# Design review: a minibinder for a ClpS core domain-containing protein

The target was an adaptor protein ClpS core domain-containing protein from Pseudonocardiaceae.

Target sequence, possibly a single domain of the protein: MVLWDDDINTKATVAFVLHRVVGLPLGKSLDLPAEVDERGVAQVGIFDGLAEAELVAARMQVFGLHSGVVRA

Starting binder sequence: NSYLVLIDSESFEGFLSMKSAFRVLRLIDKAVESGKKSAAKVAALLRKTRKERSKAGRENLSPAETRRKRRRAVAKLIRALQ

Modelled complex:
């Protein structure tokens, strides 16, 4: 088990959660932290139903990632 | 096919140990699959837990006392998901 304690570990944590918990391809998972740094926000995914999108966001929030759902 | 999930630049708050995080994920998945909780209700419980953990960090407590309060917030979340 790894403890989270700095900005470098935070980017690694974000990529890990996106890849292993959300299921994004590894390449996108590694790219999203830089996109968030550059643009302030990044898209994780698009979902058919509100409940599905909210569950994805909830899973991210378990790891402390700030996420939200908006209508496309 | 109309809903975006976004991630933004808010600070990462490290909520749980990795072991506990996966335990909570399993409880969330079970509660939603069984129909006991909606995804919206789960999201609300997580927001409440995050607020409680953030409040503990703003109190003038020792590191050990802060950790204990943060663990209690997680224990409440786990009970609520069961």
């Amino acid at each position: 088990m790894v403890l989270w304690d700095d900005d470098i570990n935070t980017k690694a944590t974000v990529a890990f959660v996106l890849h292993r918990v959300v299921g994004l391809p590894l390449g996108k998972s590694l790219d999203l932290p830089a996109e968030v740094d550059e643009r302030g926000v990044a898209q994780v995914g698009i979902f058919d139903g509100l409940a599905e999108a909210e569950l994805v966001a909830a899973r991210m929030q378990v790891f402390g990632l700030h996420s939200g759902v908006v209508r496309a | 096919n109309s809903y975006l999930v976004l991630i933004d630049s808010e600070s990462f708050e490290g909520f749980l140990s990795m072991k506990s995080a996966f335990r909570v994920l399993r409880l969330i998945d079970k509660a939603v699959e069984s129909g006991k909780k909606s995804a919206a209700k789960v999201a609300a419980l997580l927001r409440k837990t995050r607020k409680e953990r953030s409040k503990a960090g703003r109190e003038n407590l020792s590191p050990a006392e802060t950790r204990r309060k943060r663990r209690r917030a997680v224990a409440k979340l786990i009970r609520a998901l069961q």

All structures and binding outcomes here were computed predictions of the interface and its quality, and none was tested by experiment.

## Mutant 1

The first mutation was K to I at position 19, in the binder's first helix, where the lysine had no lasting contact with the target. It was predicted to be deleterious, and the starting design remained the incumbent. Isoleucine found no stable partner either, while binder L25 lost touch with target V21. The contacts offered no direct explanation.

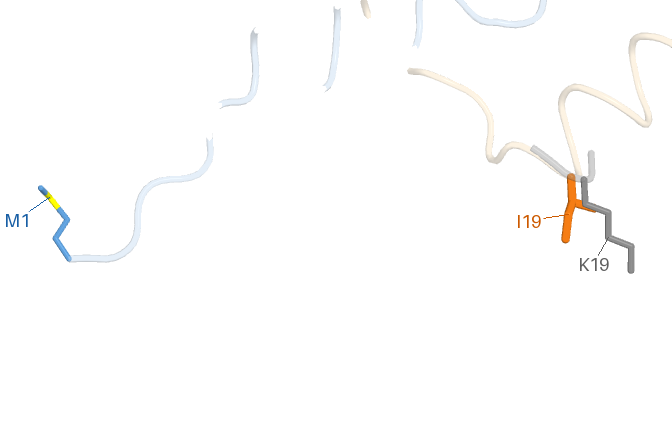
K to I at position 19 near target M1, with the old side chain in gray, the new one in orange and target residues in blue. Dashes in these pictures mark polar contacts in a single prediction; only those that persist from model to model count as bonds in the text.

## Mutant 2

This mutant combined I to L at position 7, in the binder's strand, with A to L at position 43, in its second helix. I7 had rested against target A42, V44, M60 and L65, while A43 had no consistent partner. The mutant was expected to be a much stronger binder and became the incumbent.

Binder L7 kept a backbone hydrogen bond to target A42 and settled among V36, M60 and L65. Binder L43 reached target E54, A57 and A58. Better hydrophobic packing was the likely reason, though neither mutation could be credited alone.

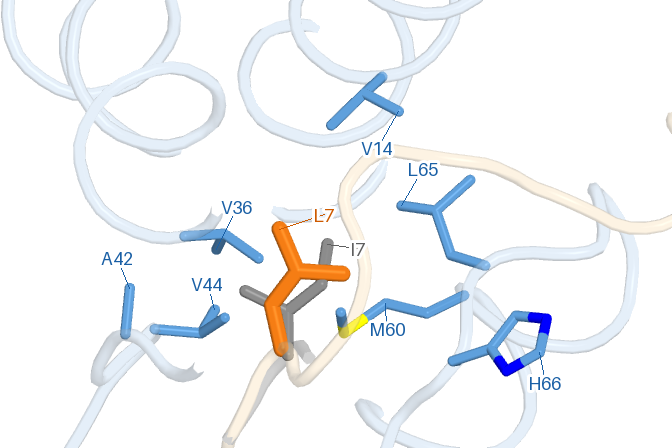
I to L at position 7, with target V36, A42, V44, M60 and L65.

## Mutant 3

In the binder's second helix, A to H at position 39 replaced a methyl group nestled against target A51, E54 and L55. The prediction was strongly deleterious, so the incumbent stayed. The mutant could not be placed reliably on the target, perhaps because the ring was too large for so close an approach.

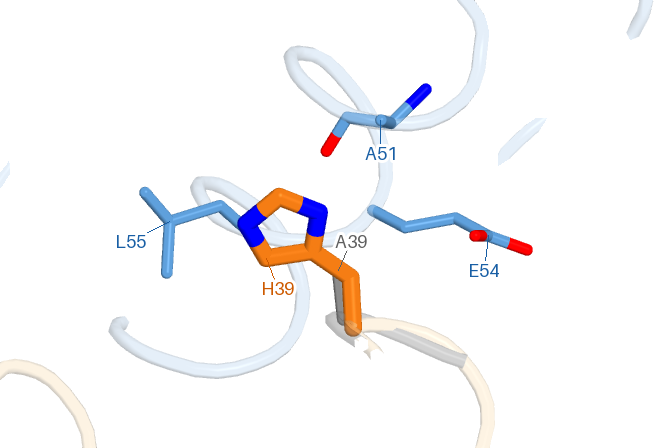
A to H at position 39, with target A51, E54 and L55.

## Mutant 4

D to Y at position 29 replaced a first-helix aspartate that formed a salt bridge with target R59. A weaker binder was expected, and the mutation was dropped. Tyrosine made no persistent contact, and gains elsewhere apparently did not make up for the lost charge pair.

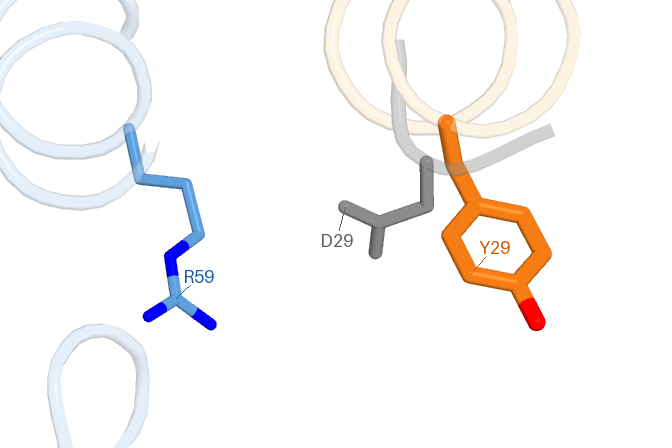
D to Y at position 29, with target R59.

## Mutant 5

L to P at position 7 altered the strand residue that touched target V36, M60 and L65 and hydrogen-bonded to the backbone of A42. This was predicted to be deleterious, and leucine was retained. Proline met only target H66. Lacking an amide hydrogen and leucine's reach, it probably compromised both strand pairing and hydrophobic packing.

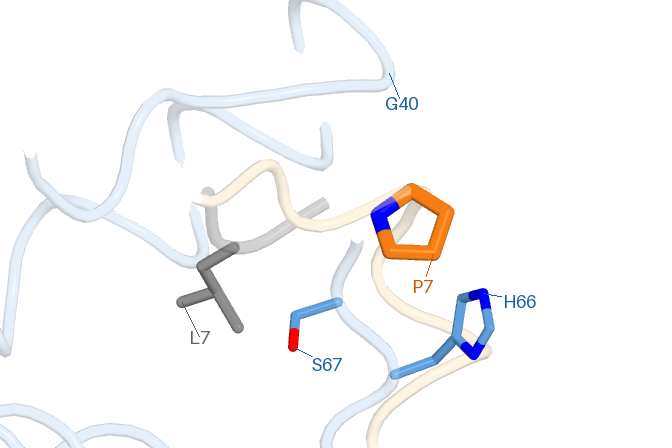
L to P at position 7, with target G40, H66 and S67 and the old binder overlaid on the new pose.

## Mutant 6

Two strand mutations came together: L to F at position 4 and V to M at position 5. L4 had contacted target Q43, I46, V70 and A72, and V5 had contacted target V44, F47, A53 and V56. The result was expected to be a much weaker binder and was discarded.

Both positions kept their backbone hydrogen bonds, but F4 no longer packed against target V70, and M5 extended to target A57, M60 and S67. Either larger side chain may have strained a closely fitted strand.

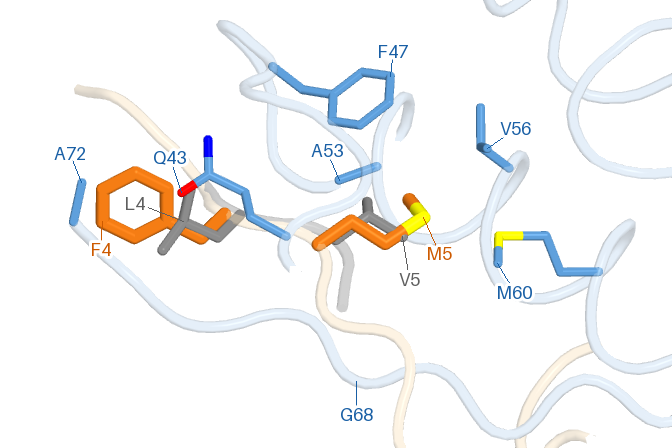
L to F at position 4 and V to M at position 5, with target Q43, F47, A53, V56, M60 and A72.

## Mutant 7

Y to T at position 3 exchanged a strand tyrosine lying against target D48, G49, L50, V69 and R71. Predicted to be deleterious, it left the incumbent in place. Threonine preserved the backbone bond to target F47 but packed only against L50 and A53, and neighbouring binder L4 also lost packing. The broad ring probably helped seat this end of the strand.

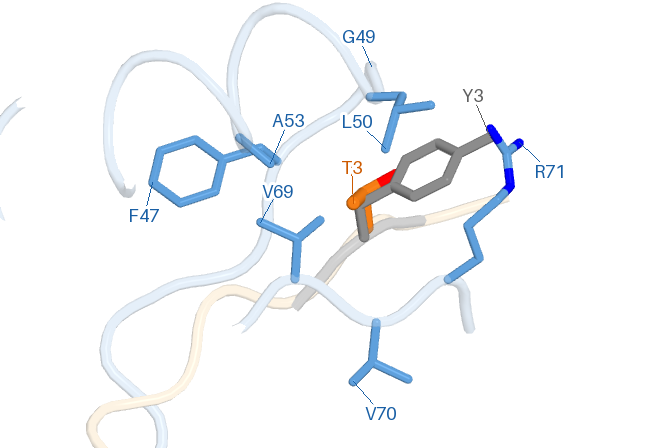
Y to T at position 3, with target F47, G49, L50, A53, V69 and R71.

## Mutant 8

F to W at position 22 and V to Y at position 42 changed the binder's first and second helices, respectively. F22 had leaned on target F63, and V42 had just grazed target A58. Together they were predicted to be strongly deleterious, and neither was kept.

W22 touched target V21 as well as F63, whereas Y42 found no stable partner, and binder A39 lost target A51. Added bulk may have shifted the helices, but the responsible mutation was unclear.

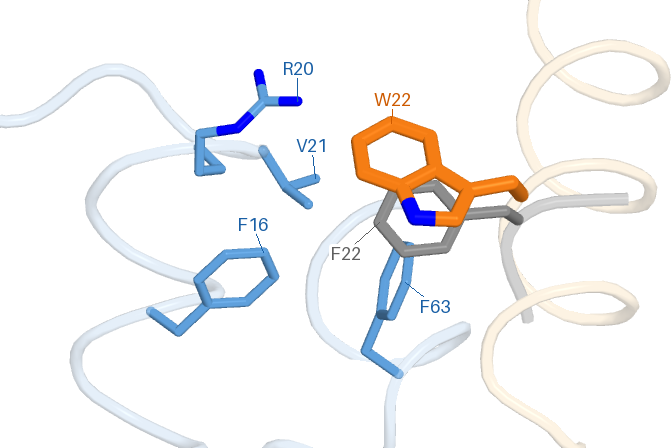
F to W at position 22, with target F16, R20, V21 and F63.

## Mutant 9

L to R at position 16, in a loop, accompanied I to F at position 28, in the first helix. L16 had contacted target V62, while I28 lightly brushed target L55 and V62. A much weaker binder was expected, so the incumbent held.

R16 only skimmed target W4 and D6, while F28 lay against target L55, A58 and R59. The loop's lost hydrophobic contact or crowding by the new ring could each have contributed.

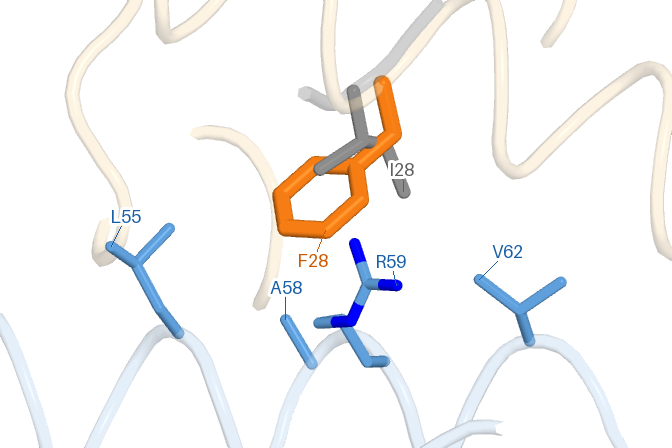
I to F at position 28, with target L55, A58, R59 and V62.

## Mutant 10

A to G at position 39 removed the methyl group facing target A51, E54 and L55. The mutation was predicted to be neutral and was not adopted. Glycine retained only a marginal contact with target E54. Alongside the histidine result, this suggested that smallness mattered more here than the methyl's packing.

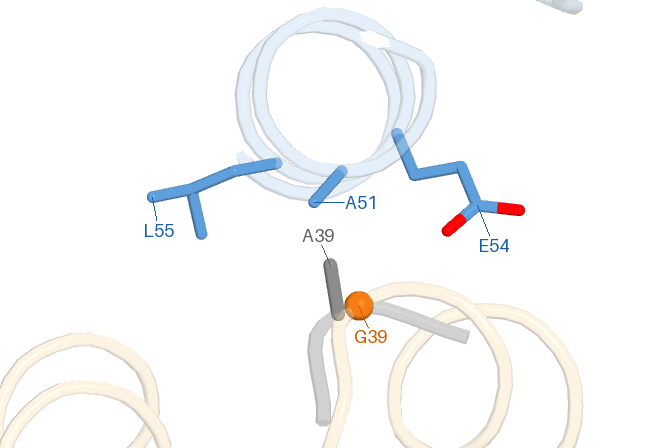
A to G at position 39, with target A51, E54 and L55.

## Mutant 11

This mutant paired L to F at position 25 with L to Y at position 46. On the first helix, L25 had touched target V21, R59 and F63; on the second, L46 had touched target A58 and V62. The pair was predicted to be strongly deleterious and was set aside. No dependable bound arrangement emerged. One or both rings may have overfilled the space between binder and target.

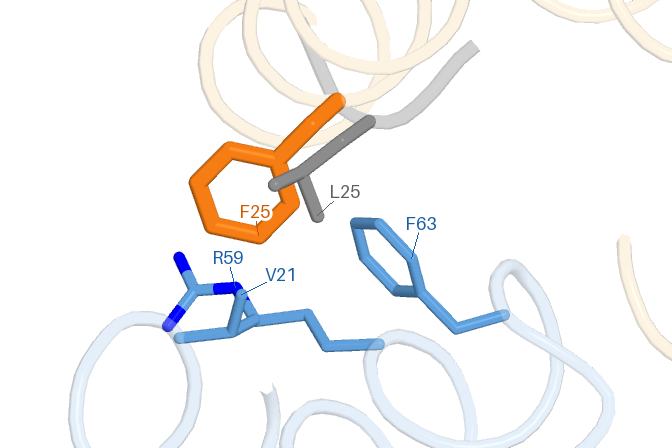
L to F at position 25, overlaid on the incumbent's pose, with target V21, R59 and F63.

## Mutant 12

L to A at position 46 shortened the side chain facing target A58 and V62. This mutant was expected to be a stronger binder and took over as the incumbent.

Alanine kept only the contact with target A58. However, binder L25 now reached target V62, and binder R47 lay against target Q61 and hydrogen-bonded to the backbone of target S67. Removing bulk plausibly let the surrounding residues fit better.

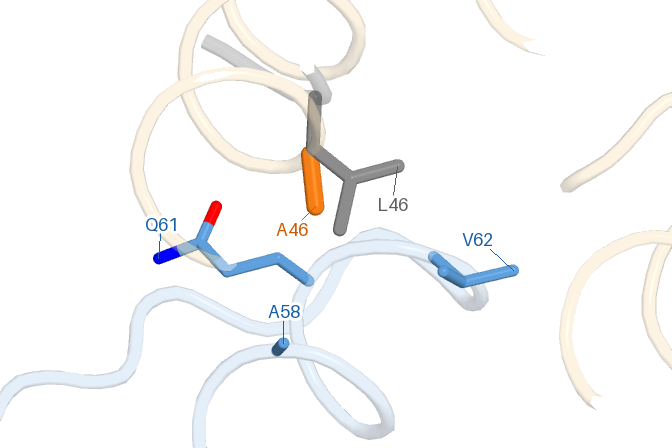
L to A at position 46, with target A58, Q61 and V62.

## Mutant 13

S to D at position 9 added a charge to a binder loop, where serine had touched target H66. The predicted effect was neutral, and serine stayed. Aspartate held the same contact, suggesting that either small polar residue could serve.

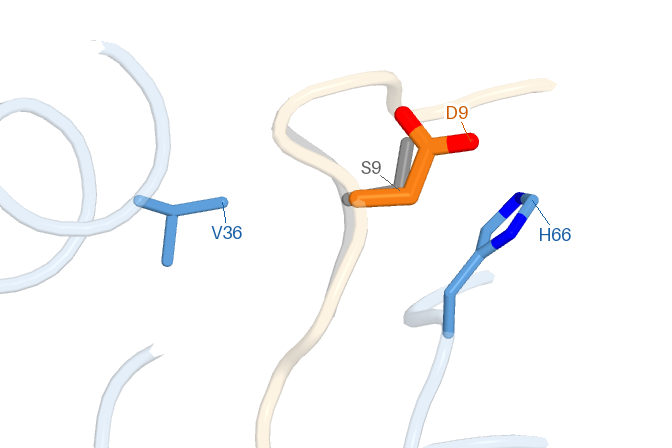
S to D at position 9, with target V36 and H66.

## Mutant 14

R to K at position 47 swapped the second-helix arginine that contacted target Q61 and bonded to the backbone of S67. Binding was expected to be about as strong as before, and the incumbent was kept. Lysine still touched target Q61 but lacked the hydrogen bond, which therefore seemed dispensable.

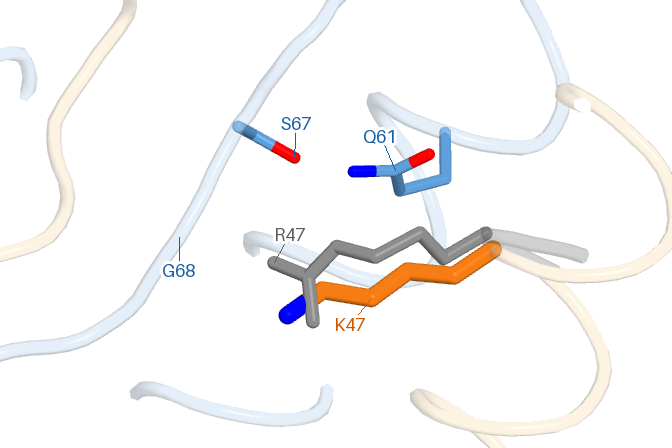
R to K at position 47, with target Q61, S67 and G68.

## Mutant 15

The second helix received L to A at position 43 and R to E at position 50. L43 had covered target E54, A57 and A58, while R50 had hydrogen-bonded to target Q61 and H66 and touched G64. The combination was predicted to be strongly deleterious and went no further.

A43 reached only target E54, and E50 touched target Q61 without the hydrogen bonds. Lost packing and lost polar contacts were both plausible causes, and their shares could not be separated.

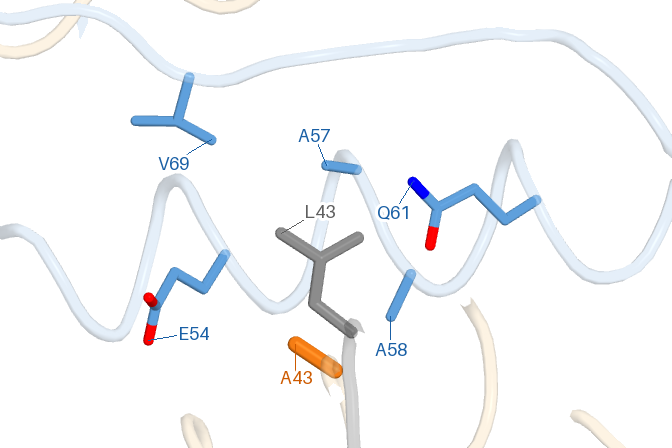
L to A at position 43, with target E54, A57, A58, Q61 and V69.

## Mutant 16

N to Y at position 1 was combined with L to F at position 25. The terminal N1 had made glancing contact with target F47, D48 and R71, and L25 sat among target V21, R59, V62 and F63. Expected to be a weaker binder, the mutant did not replace the incumbent.

Y1 hydrogen-bonded to target R71, and F25 kept leucine's partners, but binder F22 lost target V21 and F63. The new phenylalanine may have displaced its neighbour, although it was never tested alone.

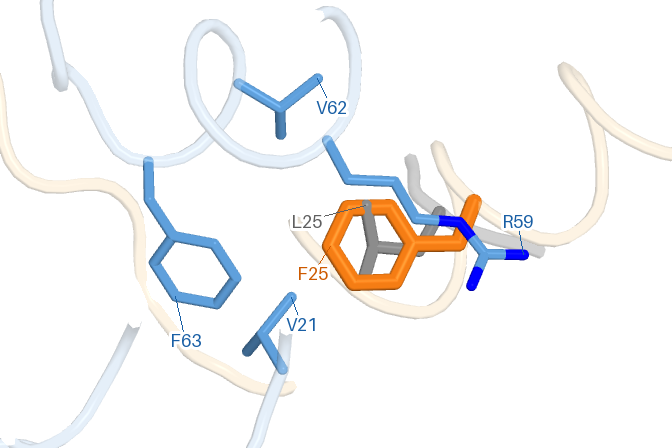
L to F at position 25, with target V21, R59, V62 and F63.

## Mutant 17

D to I at position 8, just past the strand, came with A to V at position 21, in the first helix. D8 had touched target V41 and paired with the backbone of H66, and A21 had faced target F63. These mutations were predicted to be deleterious and were dropped.

I8 kept the backbone bond but packed against target H66 instead of V41. Binder V21 still met target F63, while binder F22 lost target V21. These modest shifts did not clearly explain the result.

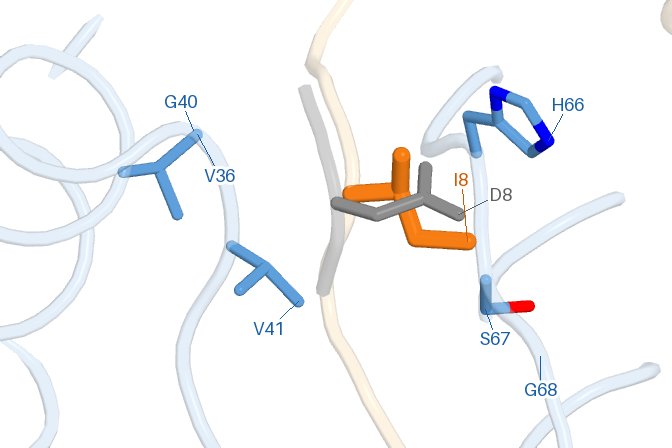
D to I at position 8, with target G40, V41, H66 and S67.

## Mutant 18

I to K at position 28 put a charge on the first helix, where isoleucine had only faint contact with target L55 and V62. The expectation was a much weaker binder, and the incumbent stood. No trustworthy complex was obtained. Lysine may have been poorly suited to these hydrophobic surroundings near the positive target R59, or may have disturbed the binder's own fold.

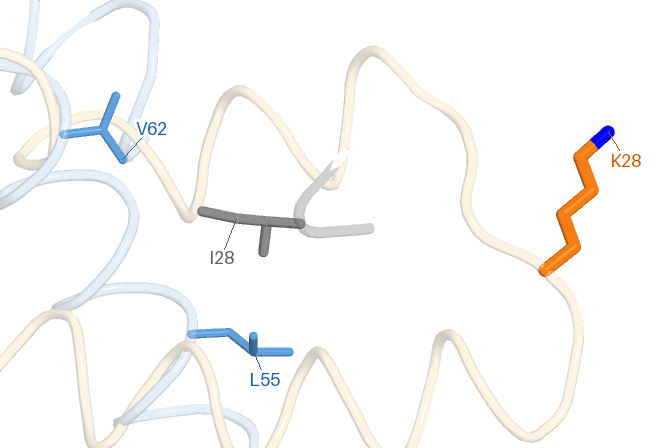
I to K at position 28, overlaid on the incumbent's pose, with target L55 and V62.

## Mutant 19

V to I at position 5 was paired with A to E at position 46. V5 had fitted among target V44, F47, A53, V56 and A57, and A46 had touched target A58. The pair was predicted to be strongly deleterious and was not carried forward.

I5 traded target A57 for M60, which binder L7 lost. E46 hydrogen-bonded to target Q61 and touched V62. Crowding at either site would agree with the earlier mutants, but neither mutation was isolated.

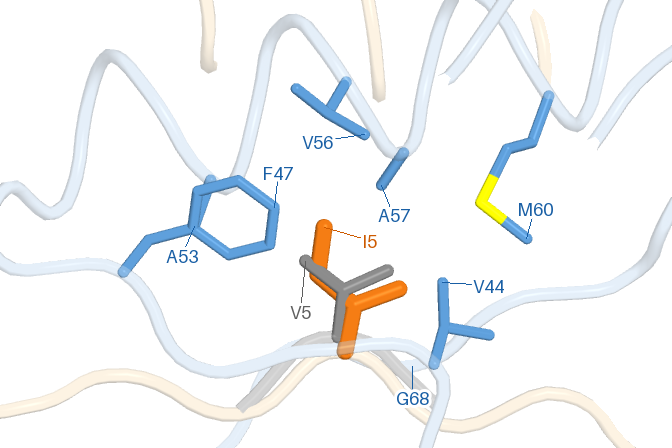
V to I at position 5, with target V44, F47, A53, V56, A57 and M60.

## The final design

Mutant 12 was the best overall, carrying I to L at position 7, A to L at position 43 and L to A at position 46. It was expected to be a much stronger binder than the starting design, and its interface was modelled with confidence.

Final binder sequence: NSYLVLLDSESFEGFLSMKSAFRVLRLIDKAVESGKKSAAKVLALARKTRKERSKAGRENLSPAETRRKRRRAVAKLIRALQ

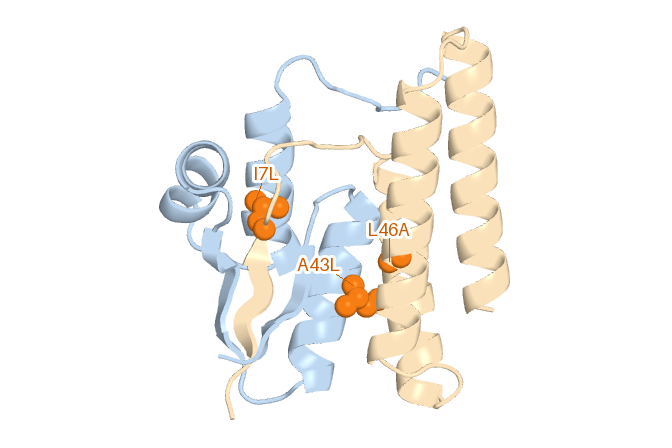
The final complex, with the target in pale blue, the binder in pale orange and side chains that differ from the start as orange spheres.

## What the predictions favored

The predictions favored a binder strand, with its flanking residues, whose backbone paired with target A42 to F47 on one side and H66 to A72 on the other. Its preferred side chains were an aromatic Y3 and aliphatic L4, V5 and L7. Binder L6 also made contacts but was never varied.

On the first helix, the best design placed hydrophobic F22 and L25 against target V21 and F63, kept a nonpolar I28, and paired acidic D29 with target R59. On the second, it had small residues at positions 39 and 46, with L43 between them covering target E54, A57 and A58. Binder R50 supplied hydrogen bonds to target Q61 and H66. Position 47 accepted R or K, and position 9 accepted S or D.

Single mutations argued against threonine at binder position 3, proline at 7, isoleucine at 19, lysine at 28, tyrosine at 29 and histidine at 39. Paired mutations argued, less specifically, against extra bulk at positions 4, 5, 21, 22, 25, 28, 42 and 46. Larger side chains often added contacts in mutants whose predicted binding fell, so matching each side chain to the available space appeared to matter more than touching more of the target.